Side-chain changes in a minibinder against bacterial dihydrofolate reductase

Target, dihydrofolate reductase: MKISLIVAMSANRVIGQDNKMPWHLSADLKRFRAITMDAPILMGRKTFESIGKPLDGRTNLILSKNENYQPEGCFVFDSLEMALSAVENMGEELFIIGGATLYEMSLPFAKRLYLTDIQAKFDGDTFFPEFNFDDWNEIACEQINNDEKVDFSYRFLTLEKK

Starting binder, 83 residues: SELEEKIRRLGRKIRRDERLIRRNEKELAEVTAEIAAAEDPESPAVRRLRRTQRRLKVIGVLLMKRLRKHRKRRRRAVRELAQ

The site combines a nonpolar patch of the target, around Phe75 on a strand, Val87 on a helix and Met90 on a loop, with polar loop residues such as Asn68 and Glu72. The binder's second helix lies across the patch, while its first helix forms a salt bridge from Arg16 to target Glu72. All structures and binding outcomes here are computed predictions, and none comes from an experiment. Each design is compared with the working design, the best so far, which at first is the starting binder.

1. Binder Leu62, in the second helix, rests against target Phe75. What does Leu62→Ile do? Prediction: The design is a far poorer predicted binder, and no reliable pose emerges. Isoleucine is as large and as nonpolar as leucine but branches nearer the backbone, so shape probably matters here.

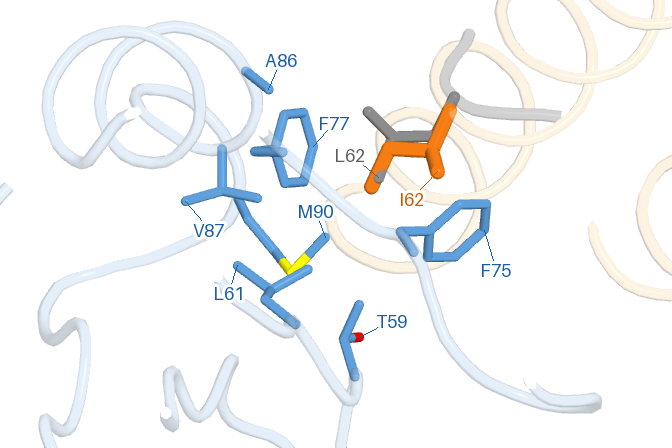
Leu62→Ile laid onto the earlier pose, with the old side chain gray, the new one orange and target residues, including Phe75, Ala86 and Val87, blue. In every panel, a dashed line is a polar contact in that particular model; the text follows the consensus of the predictions, so the two can differ.

2. What if Leu62→Glu puts an acid in place of that same contact with target Phe75? Prediction: The change is predicted to be strongly deleterious, leaving the binder's placement uncertain. Burying a charge against a nonpolar surface is likely to be costly.

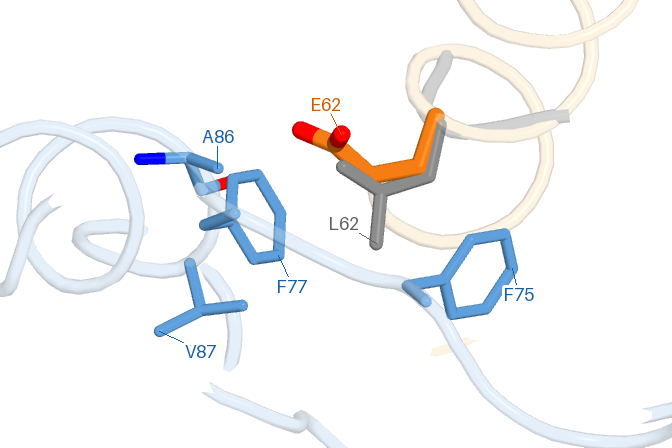
Leu62→Glu on the earlier pose, beside target Phe75, Phe77, Ala86 and Val87.

3. Binder Arg54, in the second helix, only grazes target Asn89 and Met90. How does Arg54→Trp fare? Prediction: This design is predicted to bind far worse. It has no dependable pose, and arginine's faint contacts do not explain so large an effect. This loop edge may suit a flexible, polar side chain better than a rigid ring.

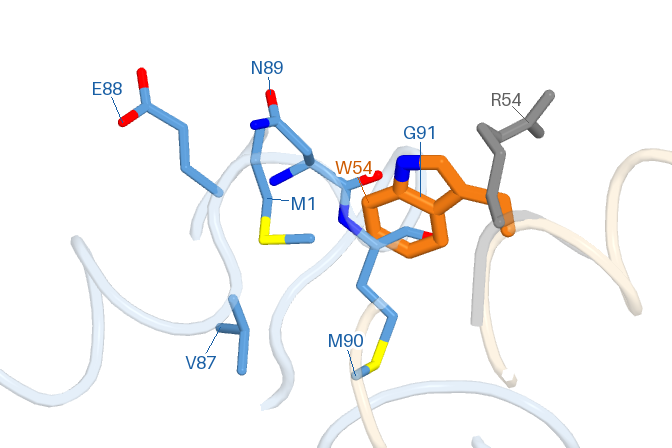
Arg54→Trp on the earlier pose, near target Glu88, Asn89, Met90 and Gly91.

4. How does a small polar residue, from Leu62→Ser, compare with the leucine touching target Phe75? Prediction: The predicted effect is strongly negative, with no well-defined complex. Serine is probably too short and too polar to cover the ring as leucine does.

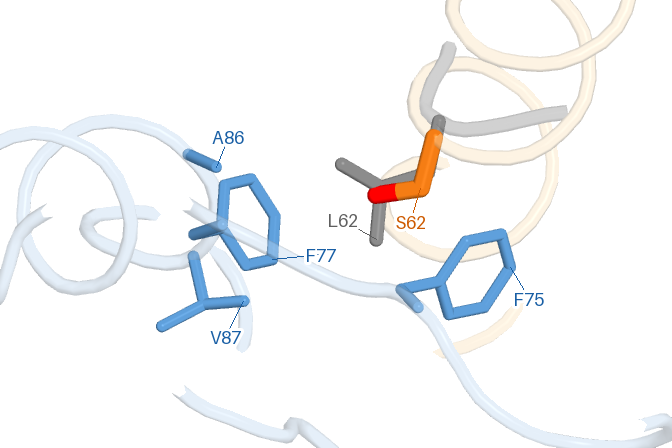
Leu62→Ser on the earlier pose, with target Phe75, Phe77, Ala86 and Val87.

5. Binder Arg66, a helical turn beyond Leu62, hydrogen-bonds to the backbone of target Cys74 and leans on Phe75. What follows from Arg66→Phe? Prediction: Binding is predicted to be much worse, and the binder cannot be placed with confidence. Phenylalanine has no polar side-chain group, which suggests that this position needs one to engage the neighboring target loop.

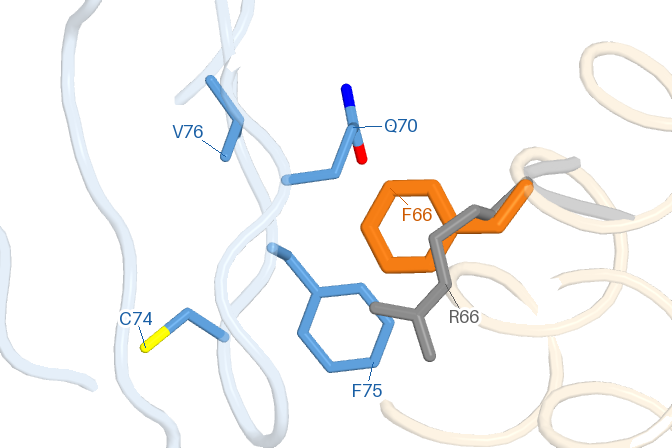
Arg66→Phe on the earlier pose, near target Gln70, Cys74, Phe75 and Val76.

6. Binder Val58, in the second helix, nestles among target Val87, Asn89 and Met90. What is the effect of Val58→Lys? Prediction: The result is a much poorer predicted binder without a trustworthy pose. A long, charged chain probably fits badly where compact valine sits. The starting binder remains the working design.

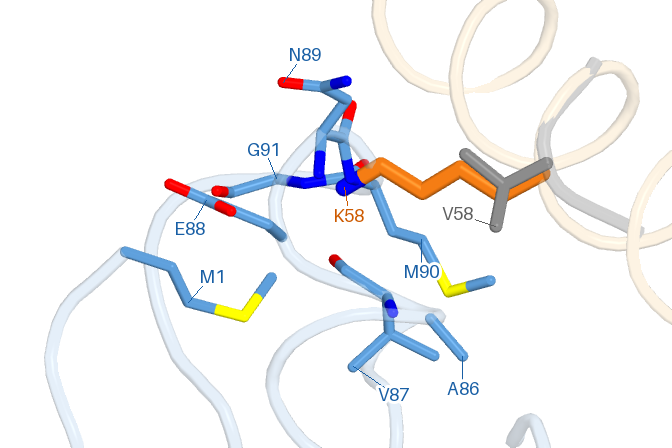
Val58→Lys on the earlier pose, beside target Val87, Asn89 and Met90.

7. Binder Ile59, also in the second helix, makes only glancing contact with target Thr59, Phe75 and Met90. What happens with Ile59→Glu? Prediction: The change is predicted to be beneficial and enters the working design. Binder Glu59 rests against target Thr59, a strand residue, and hydrogen-bonds to it, plausibly supplying a polar partner that isoleucine cannot. Nearby, binder Arg51 and Arg55 now touch target Asp38, and Arg55 bonds to the backbone of target Gly57. In exchange, binder Arg66 leaves target Phe75, and binder Arg73 loses its bond to target Asn68.

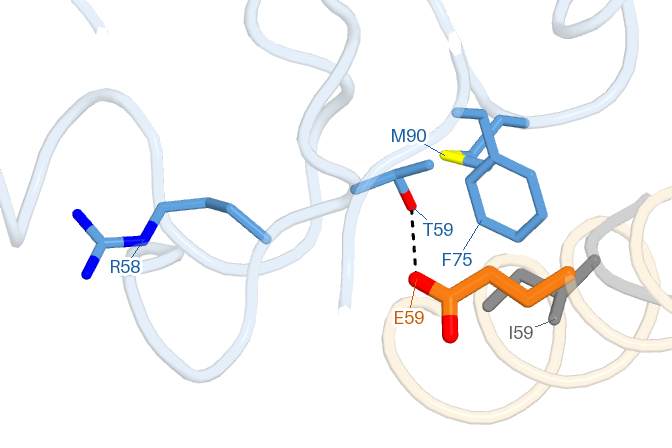
Ile59→Glu with target Arg58, Thr59, Phe75 and Met90.

8. With Glu59 in place, binder Leu62 contacts target Phe75 and Ala86. How does the aromatic change Leu62→Phe turn out? Prediction: It is predicted to be highly deleterious, and no convincing pose results. The ring may be too bulky. Together with isoleucine, glutamate and serine, it points to a need for both leucine's shape and its nonpolar character.

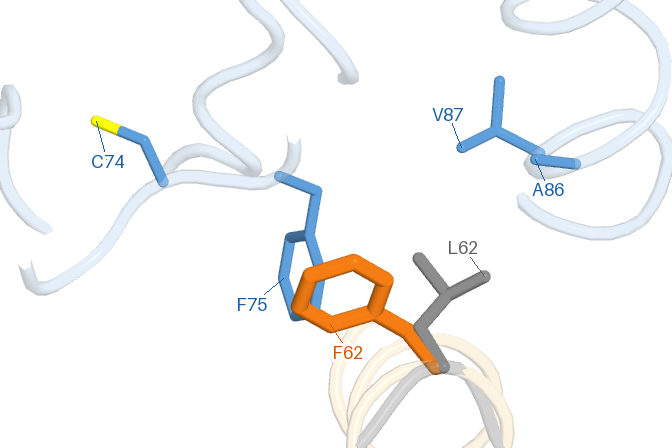
Leu62→Phe on the earlier pose, near target Cys74, Phe75, Ala86 and Val87.

9. Binder Val58 still sits against target Val87, Asn89 and Met90. What does Val58→Tyr bring? Prediction: The design is predicted to bind far worse, with its position on the target unresolved. Tyrosine and lysine differ chemically but are both much larger than valine, so crowding is a plausible shared cause.

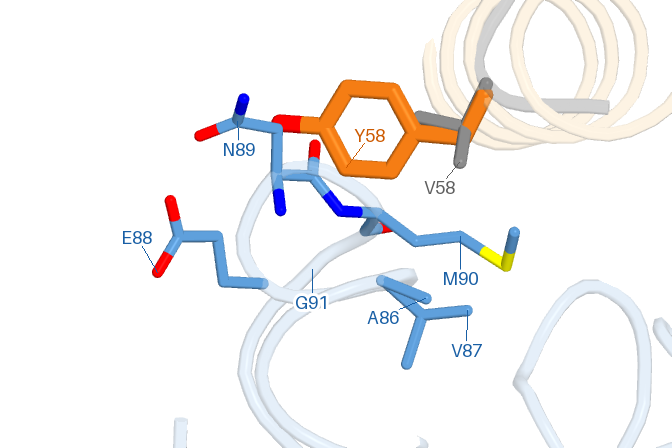
Val58→Tyr on the earlier pose, with target Ala86 through Gly91.

10. Binder Lys13, in the first helix, has no lasting contact with the target. What comes of Lys13→Trp? Prediction: This is a far better predicted binder, and it becomes the working design. Trp13 lies against target Asn68 and Gln70. Binder Arg9 gains a hydrogen bond to target Asn68, and binder Arg16 gains one to the backbone of target Gln70. Binder Arg66 returns to target Phe75, while binder Val58 loses touch with target Val87. The broad ring probably gives the loop a surface to settle on, helping the first helix take a larger part in the interface.

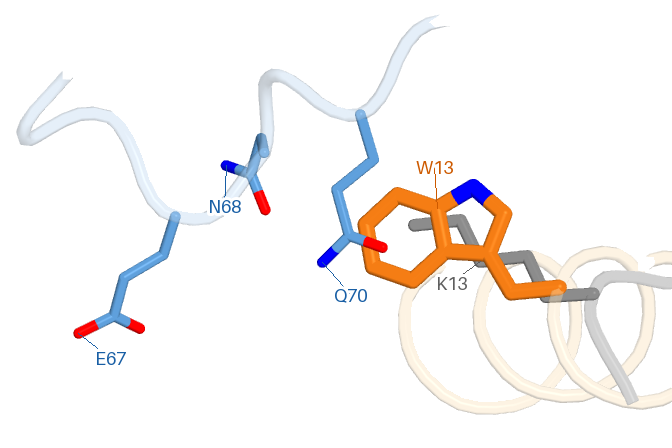
Lys13→Trp with target Glu67, Asn68 and Gln70.

11. Binder Arg54 now lies against target Asn89 and Met90 and hydrogen-bonds to the Met90 backbone. What does Arg54→Leu do? Prediction: The predicted effect is large and negative. The binder adopts a different pose, with Leu54 against target Pro40, Thr59 and Met90. As with tryptophan, losing arginine's flexible polar reach may matter, and the new nonpolar contacts apparently do not compensate.

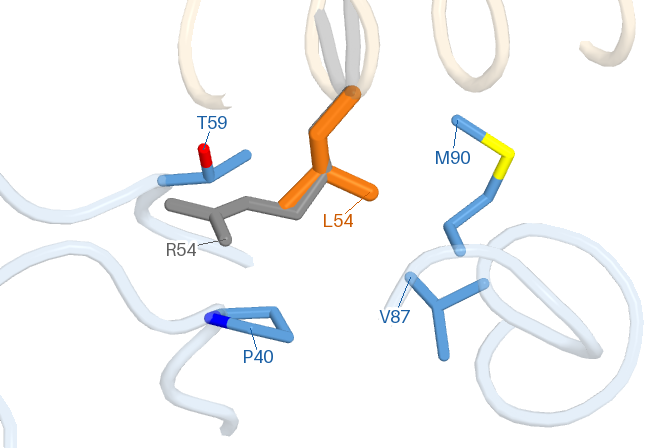
Arg54→Leu, with the earlier binder overlaid, near target Pro40, Thr59, Val87 and Met90.

12. The next binder residue, Arg55, forms a salt bridge with target Asp38, bonds to the Gly57 backbone, and presses against both residues as well as Arg58 and Met90. What happens when Arg55→Asp reverses its charge? Prediction: The change is predicted to be strongly deleterious. Asp55 instead bonds to target Thr59 and touches Phe75. Binder Arg51 takes up a salt bridge with target Asp38, but binder Thr52 and Arg54 lose their respective bonds to target Asp38 and the Met90 backbone, and binder Val58 leaves target Asn89. A short acid probably cannot span arginine's contacts and may be repelled by Asp38.

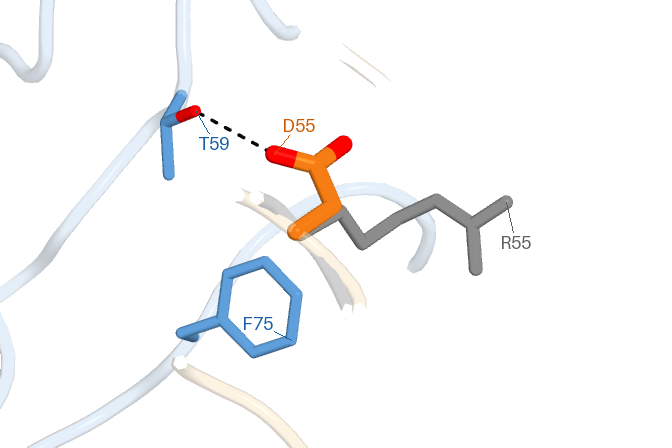
Arg55→Asp, with the earlier binder overlaid, beside target Thr59 and Phe75.

13. In the working design, binder Arg51 of the second helix just brushes target Asp38. How does Arg51→Ile compare? Prediction: The change is predicted to be about neutral and is not kept. Ile51 sits against Asp38 but cannot pair with its charge, which suggests that a positive charge here adds little while binder Arg55 is present.

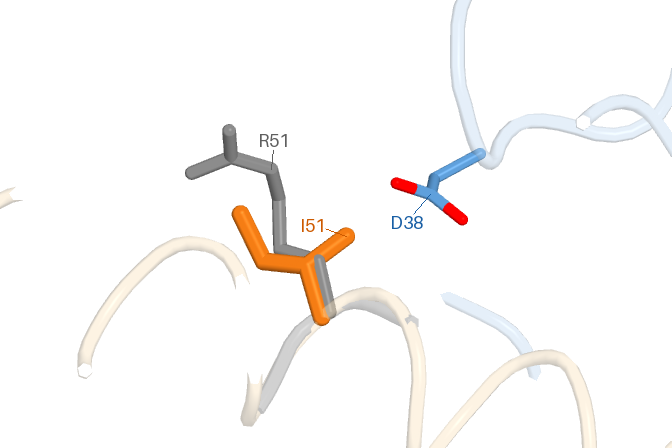
Arg51→Ile beside target Asp38.

14. Binder Arg66 bonds to the backbone of target Cys74 and touches Phe75. What is the effect of Arg66→Gln? Prediction: The design is predicted to bind better, so Gln66 joins Trp13 and Glu59 in the working design. Glutamine trades arginine's contacts for a hydrogen bond to target Gln70. Binder His70 also meets target Gln70, and binder Arg73 bonds to target Asn68 and the Glu67 backbone. Set beside the phenylalanine result, this suggests that hydrogen bonding matters more here than charge, and that a shorter polar chain lets the helix engage more of the loop.

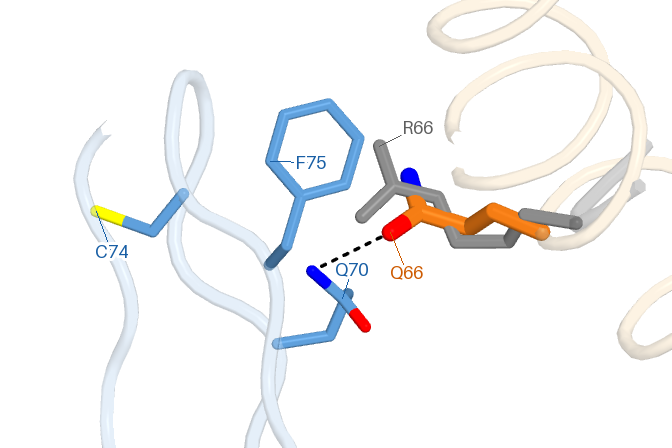
Arg66→Gln with target Gln70, Cys74 and Phe75.

15. Binder Leu63, in the second helix, rests on target Phe75. What does Leu63→Phe do? Prediction: The predicted effect is roughly neutral, and leucine stays. Phe63 touches the same ring, so this position seems to have more room than its neighbor Leu62.

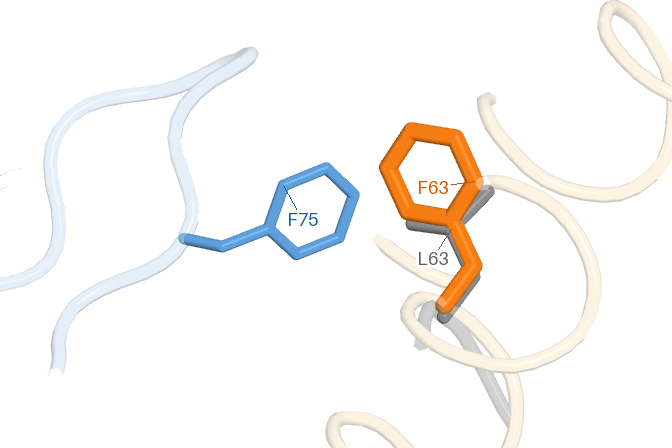
Leu63→Phe beside target Phe75.

The best design overall carries Lys13→Trp, Ile59→Glu and Arg66→Gln, and it is a far better predicted binder than the starting sequence.

Final binder: SELEEKIRRLGRWIRRDERLIRRNEKELAEVTAEIAAAEDPESPAVRRLRRTQRRLKVEGVLLMKQLRKHRKRRRRAVRELAQ

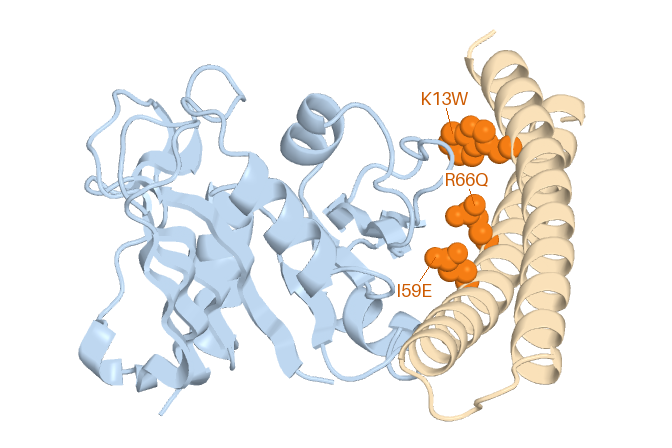
The whole final complex, with the target pale blue, the binder pale orange and the side chains that differ from the start shown as orange spheres.

Against this target, the predictions favor a closely fitted nonpolar center. Binder position 62 calls for leucine against target Phe75 and Ala86, and position 58 for compact valine against target Asn89 and Met90. Binder position 63 accepts either leucine or phenylalanine.

Around that center, the predictions favor polar partners: binder Glu59 for target Thr59, binder Arg55 for target Asp38 and the Gly57 backbone, and binder Arg54 beside target Met90. For the target loop from Glu67 to Glu72, they favor a broad aromatic ring at binder position 13 and a neutral amide at 66, supported by hydrogen bonds from binder Arg9, Arg16 and Arg73. Binder position 51 tolerates arginine or isoleucine.

The changes to avoid in the binder, according to the predictions, are replacing Leu62 even with its isomer, enlarging Val58, putting an acid at 55, and placing hydrophobic side chains such as tryptophan or leucine at 54 or phenylalanine at 66.